A binder for this site on a Cro/C1-type HTH DNA-binding domain-containing protein from Parapedobacter koreensis faces a mixed chemical problem. Aromatic and aliphatic side chains that favor burial lie among acidic groups and loop backbone that need water or polar partners. The binder is a nanobody, and both chains are numbered sequentially, without an antibody numbering scheme. All structures and effects on binding are computational predictions, not measurements.

Target: MIIIFFKSYFYGCDYRQMALKQETLTPLGYYLAKKPVSKSKLGRMTGITKDRVGNLCNNIKSKPTIEEVYLIGLAVDGTYEKLMEYLCDGIELRPESEWDVTNAKEDY

Starting nanobody: QVQLQESGGGLVQPGGSLRLSCAASGFTLSNFPMGWFRQAPGKEREFVAASSSYYGSTNYADSVKGRFTISTDNAKNTVYLQMNSLNSGDTAVYYCAAGGGYFRPSRREERYQYWGQGTQVTVSS

Here is the predicted structure of the unmutated complex.
């Protein structure tokens, strides 16, 4: 079991902080932990440094750029769309009733 | 060890109200998305509601919007589902679920790693 967890995280993210008692993995971190691409190969494919990838996986304040999401998606899935959908899950537009300006007060 | 324990289920008349509780142990609820799912006999389990204290946001199935409210009490490490205006279509086993890390409230079951045993809600006249 522990060896299996290390292999999963070794491919993309640092395993040390997997447990739920600390919120140490970002959604990108969880995604990469399940992919069979090593940190070094990911770096060679994308040009994103190992330290930057590690930070994106373990630090919620580190936000990936659009280019980074695109490149990482290509590297691990052959397309960016799966990663984008994963990272954006739970994001919705505001209710359509709020789009209508017919009854709005004056604009700003 | 992570555990989720639902309570508050029971028999209620149409139009009535019920509040479900889910006590979490082994992790800090405020750091993880929490969800409610339900399964009626012979049907697939379906999303009901989810929240994340970290993102300050909630997500509801269309069939329950305006009738159900998810909330949390971080001091008690407990998530609630207030169910109002109940109808027979709400009869199901209700499950509490907890996700991993910094995820937003998700409708997808696969985002939730930990599940309670379920509590039965029956709406009948």
């Amino acid at each position: 079991m522990i060896i299996i967890f290390f292999k999963s995280y070794f491919y993309g993210c640092d395993y040390r902080q997997m447990a739920l008692k600390q919120e140490t993995l970002t959604p990108l971190g969880y995604y990469l932990a399940k992919k069979p691409v090593s940190k070094s190969k990911l770096g060679r494919m994308t040009g994103i440094t190992k330290d930057r990838v590690g930070n994106l996986c373990n630090n919620i304040k580190s936000k990936p750029t659009i280019e980074e999401v695109y490149l990482i998606g290509l590297a691990v899935d052959g397309t960016y769309e799966k990663l984008m959908e994963y990272l954006c899950d739970g994001i919705e537009l505001r209710p359509e009733s709020e789009w209508d300006v017919t009854n709005a007060k004056e604009d700003y | 060890q992570v555990q989720l324990q639902e309570s508050g289920g029971g028999l209620v008349q149409p139009g009535g109200s019920l509040r479900l509780s889910c006590a979490a142990s082994g992790f800090t609820l405020s750091n993880f998305p929490m969800g409610w799912f339900r399964q009626a006999p012979g049907k697939e389990r379906e999303f009901v509601a989810a929240s994340s204290s970290y993102y300050g946001s909630t997500n509801y199935a269309d069939s329950v919007k305006g009738r159900f409210t998810i909330s949390t009490d971080n001091a008690k490490n407990t998530v609630y589902l207030q169910m109002n205006s109940l109808n027979s279509g709400d009869t199901a086993v209700y499950y509490c679920a907890a996700g991993g890390g910094y995820f937003r409230p998700s409708r997808r079951e696969e985002r939730y790693q930990y599940w309670g045993q379920g509590t039965q809600v029956t709406v009948s006249s």

Initially, the nanobody engages through CDR3. Its Y102 and F103 cover a patch that includes target P27, Y30, I60 and Y86, while S106 and nearby arginines meet target D89 and E92. Each trial mutates the best design so far, called the reference.

## Trial 1: CDR3 position 100

Once G100L is introduced, the predicted interaction strengthens greatly. Glycine only grazes target Y30, whereas leucine rests against it, plausibly burying more nonpolar surface. The pose shifts: binder N59 gains a hydrogen bond to the target's G90 backbone and contact with E92. Binder Y102 leaves target T24 and L25, and binder R111 loses its hydrogen bond to the target's Y86 backbone. G100L becomes the reference.

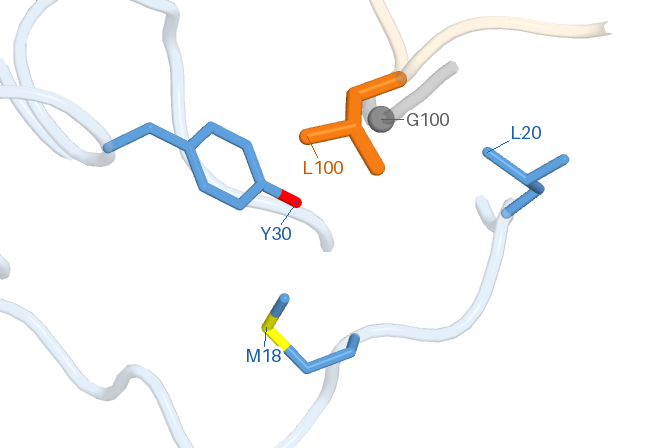
G100L near target M18, L20 and Y30, with the old side chain gray, the new one orange and target residues blue. In every panel, a dashed line is a polar contact in that particular model; a bond that most other predictions lack is treated as absent in the text.

## Trial 2: CDR1 and CDR2

Variant F27H/F32V/Y55A shows a large loss in predicted affinity. Neither phenylalanine has a steady target contact; H27 and V32 merely brush target E23 and Q22, and A55 gives up a faint contact with target I60. The binder shifts, making new contacts but losing those of L100 and N59. The aromatics may support the loops, though no single mutation can be blamed.

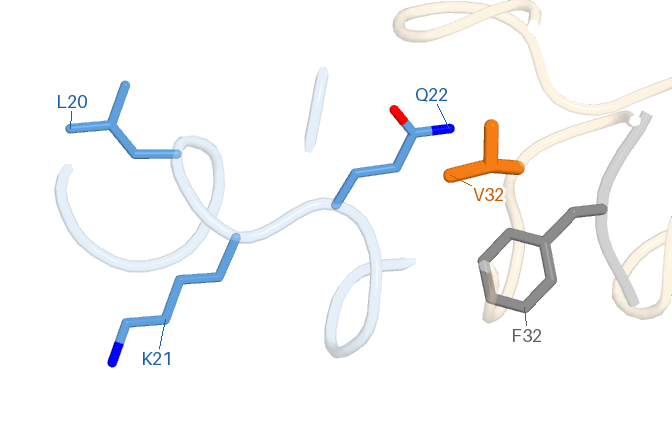
F32V near target L20, K21 and Q22.

## Trial 3: Positions 54, 106 and 108

With Y54V/S106N/R108L, modelled binding comes out far weaker than for the reference. Beforehand, Y54 in CDR2 lies against target I60, S106 hydrogen-bonds to target D89, and R108 skims that aspartate. The variant cannot be placed reliably, so its contacts offer no explanation.

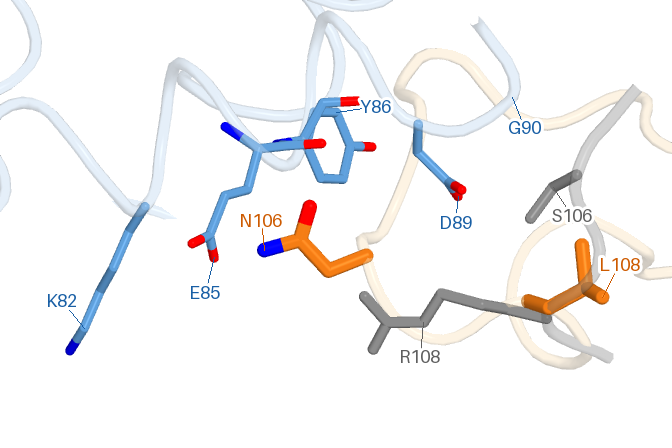
S106N and R108L, laid onto the reference pose, near target Y86, D89 and G90.

## Trial 4: Position 106 alone

For the S106N variant, predicted binding deteriorates sharply. Asparagine keeps the hydrogen bond to target D89, but the pose moves, separating binder N59 from target G90 and E92, and binder R111 from target Y86. The longer side chain may preserve its bond only by displacing the loop.

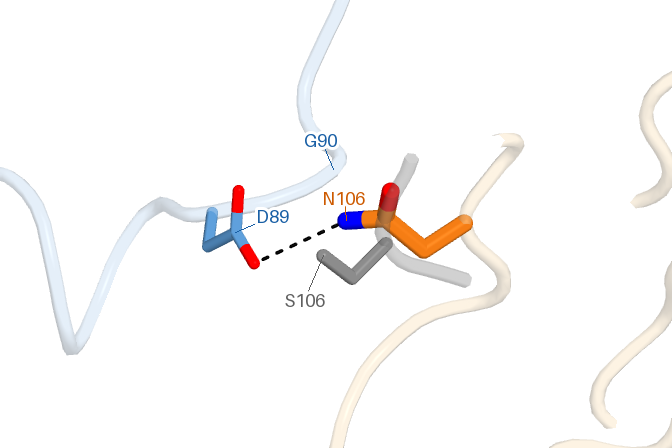
S106N beside target D89 and G90.

## Trial 5: CDR3 position 102

Under Y102S, computed affinity goes down steeply. Tyrosine covers target I60, and the serine variant has no dependable pose. Serine is probably too small and polar to shield that hydrophobic side chain.

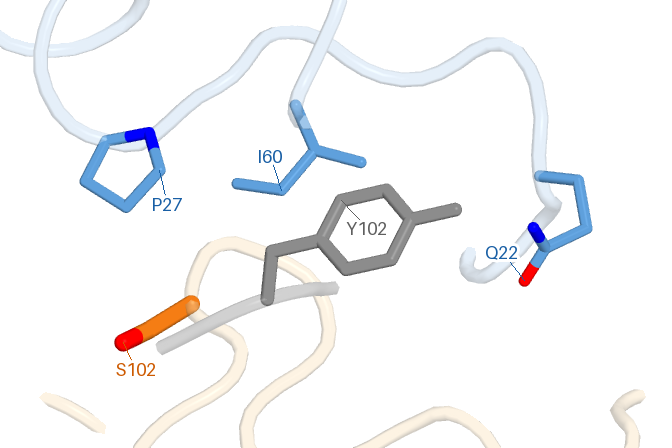
Y102S, laid onto the reference pose, near target Q22, P27 and I60.

## Trial 6: Proline at 106

Once S106P is introduced, the modelled interaction weakens greatly, and the pose becomes uncertain. Proline lacks the hydroxyl that serine can offer target D89 and constrains the backbone; either could matter.

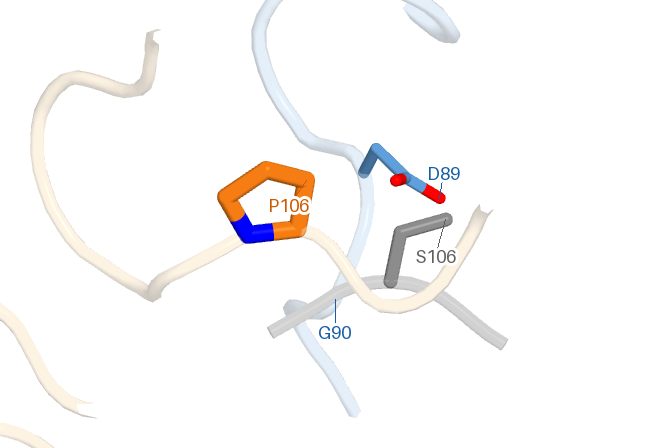
S106P beside target D89 and G90.

## Trial 7: Positions 55, 59 and 114

Variant Y55F/N59G/Y114F suffers a large predicted loss in affinity, with no trustworthy pose. The tyrosines only skirt target I60 and A19, whereas N59 in CDR2 bonds to the target's G90 backbone and contacts E92. Removing its side chain is a plausible cause, but the trial does not isolate it.

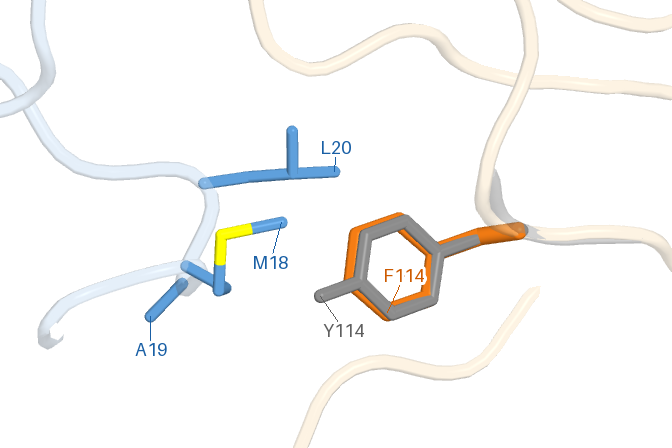
Y114F, laid onto the reference pose, near target M18, A19 and L20.

## Trial 8: Position 114 alone

With Y114K, predicted binding comes out about equal to the reference. In a shifted pose, lysine meets target F6 in place of tyrosine's glancing contact with A19, and binder Y102 reaches target P27. New contacts need not bring a gain, and the mutation is not kept.

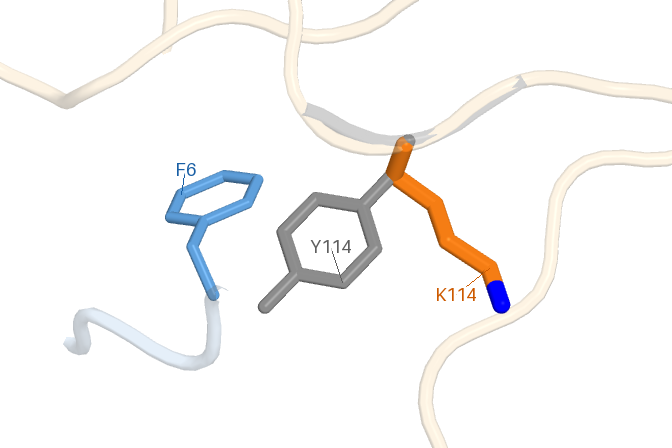
Y114K near target F6, with the old binder laid onto the new pose.

## Trial 9: CDR2 position 54

For the Y54N variant, modelled binding deteriorates greatly. Tyrosine leans on target I60, while asparagine finds no steady partner. The binder shifts, its Y102 meeting target T24 and T26 and its N59 losing target E92. A short amide seems a poor substitute for a ring against isoleucine.

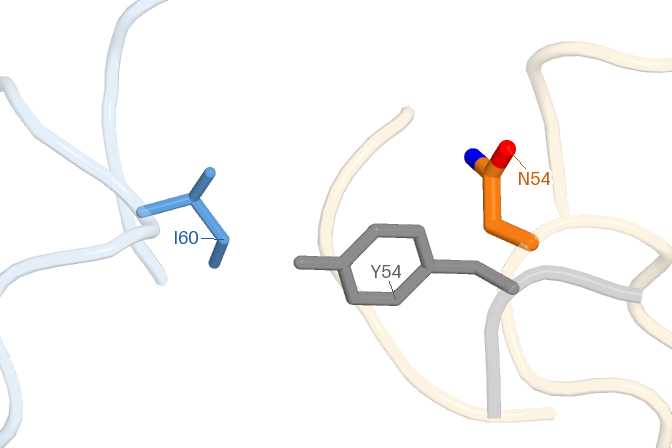
Y54N beside target I60.

## Trial 10: CDR3 position 101

Under G101Q, predicted affinity goes up. Glycine hardly reaches target L25, but glutamine, in an adjusted pose, contacts and hydrogen-bonds to target T24. Its long, amide-tipped side chain appears to suit this polar edge. G101Q joins G100L in the reference.

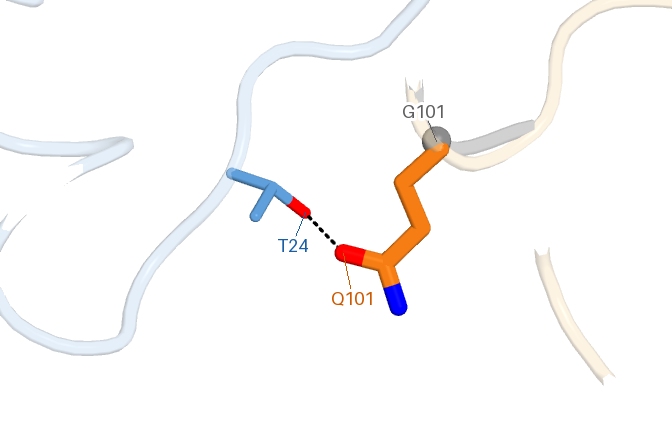
G101Q beside target T24.

## Trial 11: Methionine at 102

Once Y102M is introduced, the computed interaction weakens markedly. Methionine still touches target I60, but binder Y54 no longer does. Hydrophobicity alone seems insufficient: the flat ring may also help arrange neighbors around the isoleucine.

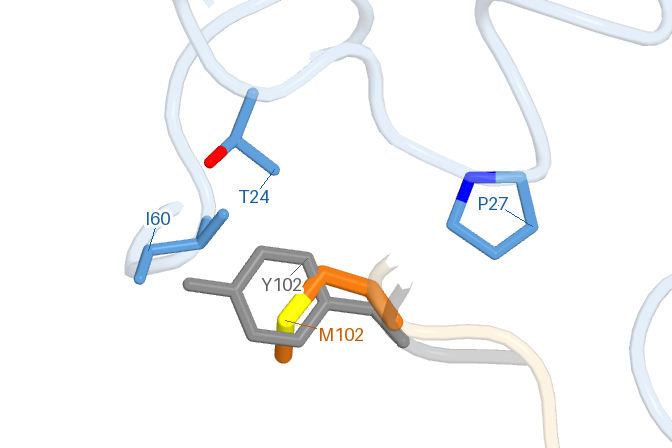
Y102M near target T24, P27 and I60.

## Trial 12: Positions 32, 104 and 113

Variant F32N/R104Y/Q113V shows a predicted gain in affinity. Positions 32 and 113 make no steady target contact before or after. Y104 lies against target G90 and I91 as arginine did, and a ring may suit that uncharged surface better. Binder Q101 trades target T24 for a hydrogen bond to the E23 backbone, and binder Y102 gains target P27. The credit cannot be divided, and all three mutations enter the reference.

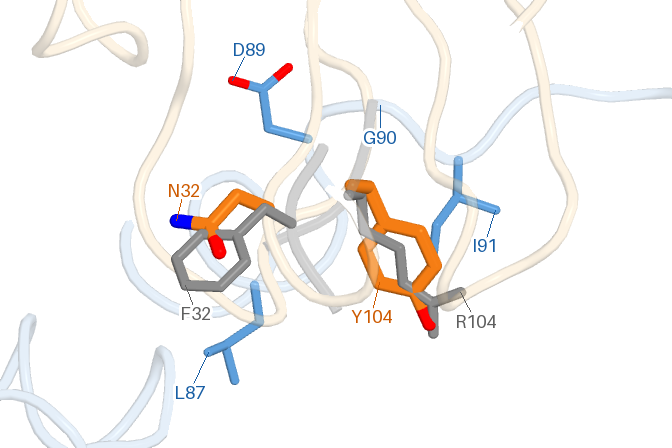
R104Y and F32N, with target L87, D89, G90 and I91.

## Trial 13: CDR3 position 103

With F103S, modelled binding comes out weaker than for the reference. Phenylalanine spans target P27, Y30 and Y86, whereas serine only grazes P27. The shifted pose lets binder Q101 bond to the target's L25 backbone, which apparently cannot repay the lost aromatic packing.

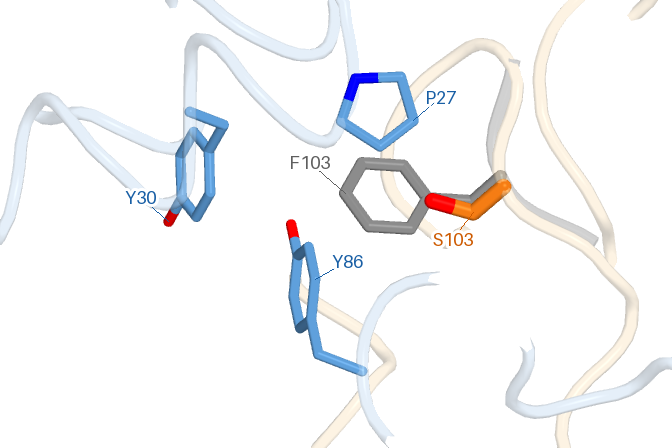
F103S near target P27, Y30 and Y86.

## Trial 14: Positions 104, 105 and 111

For the Y104R/P105L/R111H variant, predicted binding deteriorates severely, and no convincing pose emerges. In the reference, Y104 covers target G90 and I91, P105 brushes G90, and R111 contacts Y86 and forms a salt bridge with D89. Earlier references accommodate R104, so suspicion falls more on losing proline's rigidity or R111's reach and charge.

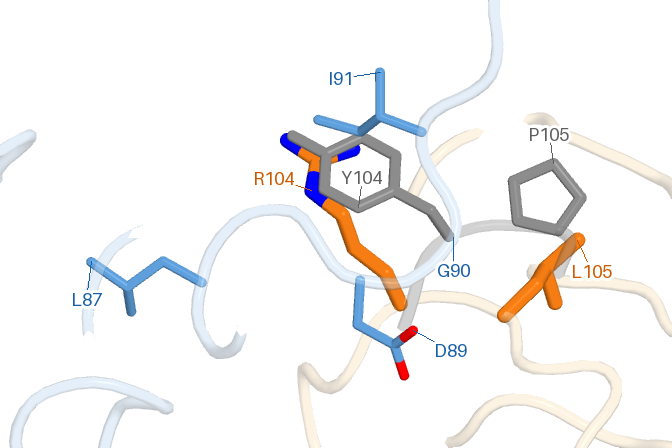
Y104R and P105L near target L87, D89, G90 and I91.

## Trial 15: Threonine at 106

Under S106T, computed affinity holds steady. Threonine keeps the hydrogen bond to target D89 and adds packing against it. Set beside asparagine and proline, this suggests that the position needs a hydroxyl close to the backbone. The reference retains serine.

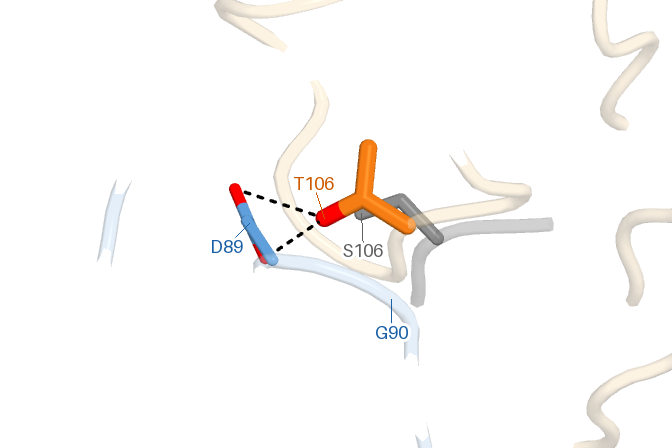
S106T beside target D89 and G90.

## Trial 16: Asparagine at 102

Once Y102N is introduced, the predicted interaction weakens. Asparagine maintains contact with target P27 and I60 and adds a hydrogen bond to the I60 backbone. However, binder Y54 loses target I60, and binder Q101 loses its bond to target E23. As with methionine, replacing the ring seems to unsettle its neighbors.

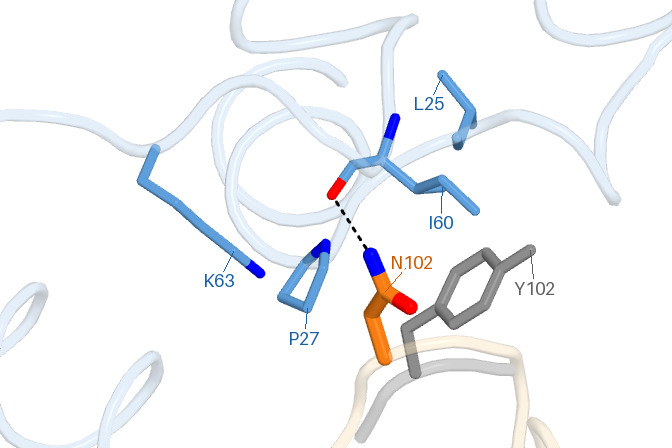
Y102N near target L25, P27, I60 and K63.

## Trial 17: Phenylalanine at 54

Variant Y54F shows essentially no change in predicted affinity. Phenylalanine preserves the contact with target I60, and binder Q101 gains a hydrogen bond to the target's Q22 backbone. The ring therefore appears to matter more than the hydroxyl. The reference keeps tyrosine.

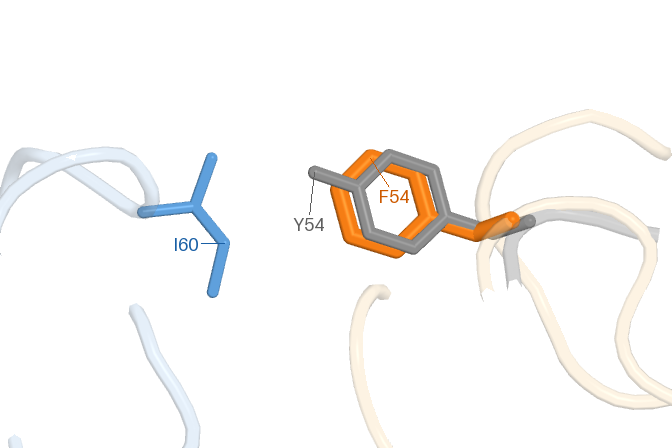
Y54F beside target I60.

## What the target asks of a binder

The best design comes from trial 12 and carries F32N/G100L/G101Q/R104Y/Q113V. It has a confidently modelled interface and is predicted to bind far better than the starting nanobody.

Best design: QVQLQESGGGLVQPGGSLRLSCAASGFTLSNNPMGWFRQAPGKEREFVAASSSYYGSTNYADSVKGRFTISTDNAKNTVYLQMNSLNSGDTAVYYCAAGLQYFYPSRREERYVYWGQGTQVTVSS

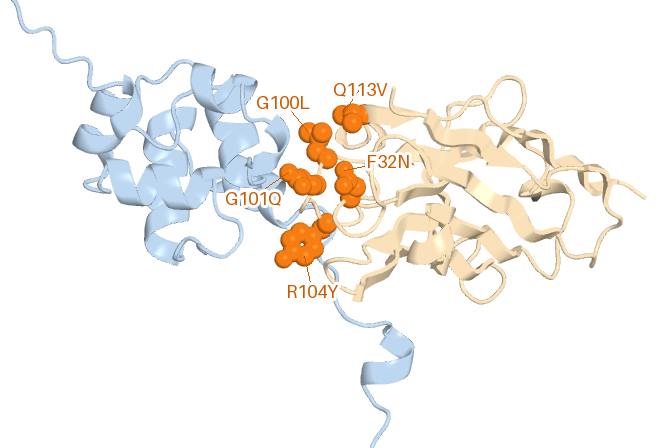
The whole final complex, with the target pale blue, the binder pale orange and side chains that differ from the start as orange spheres.

The predictions favor broad coverage of the target's nonpolar patch: leucine at binder position 100 against Y30, phenylalanine at 103 across P27, Y30 and Y86, tyrosine at 102 over P27 and I60, and either tyrosine or phenylalanine at 54 against I60. Tyrosine at 104 fits over target G90 and I91, though its own benefit is unproven.

Around this patch, they favor glutamine at 101 near target E23 and T24, and serine or threonine at 106 for target D89. The best model also retains binder N59 at the target's G90 backbone, and salt bridges from binder R107 and R111 to target E92 and D89, although none is tested alone.

The predictions argue against small polar replacements at 54, 102 and 103, methionine at 102, and asparagine or proline at 106. A mutation that keeps or adds a hydrogen bond can still lower predicted affinity when neighboring contacts are lost.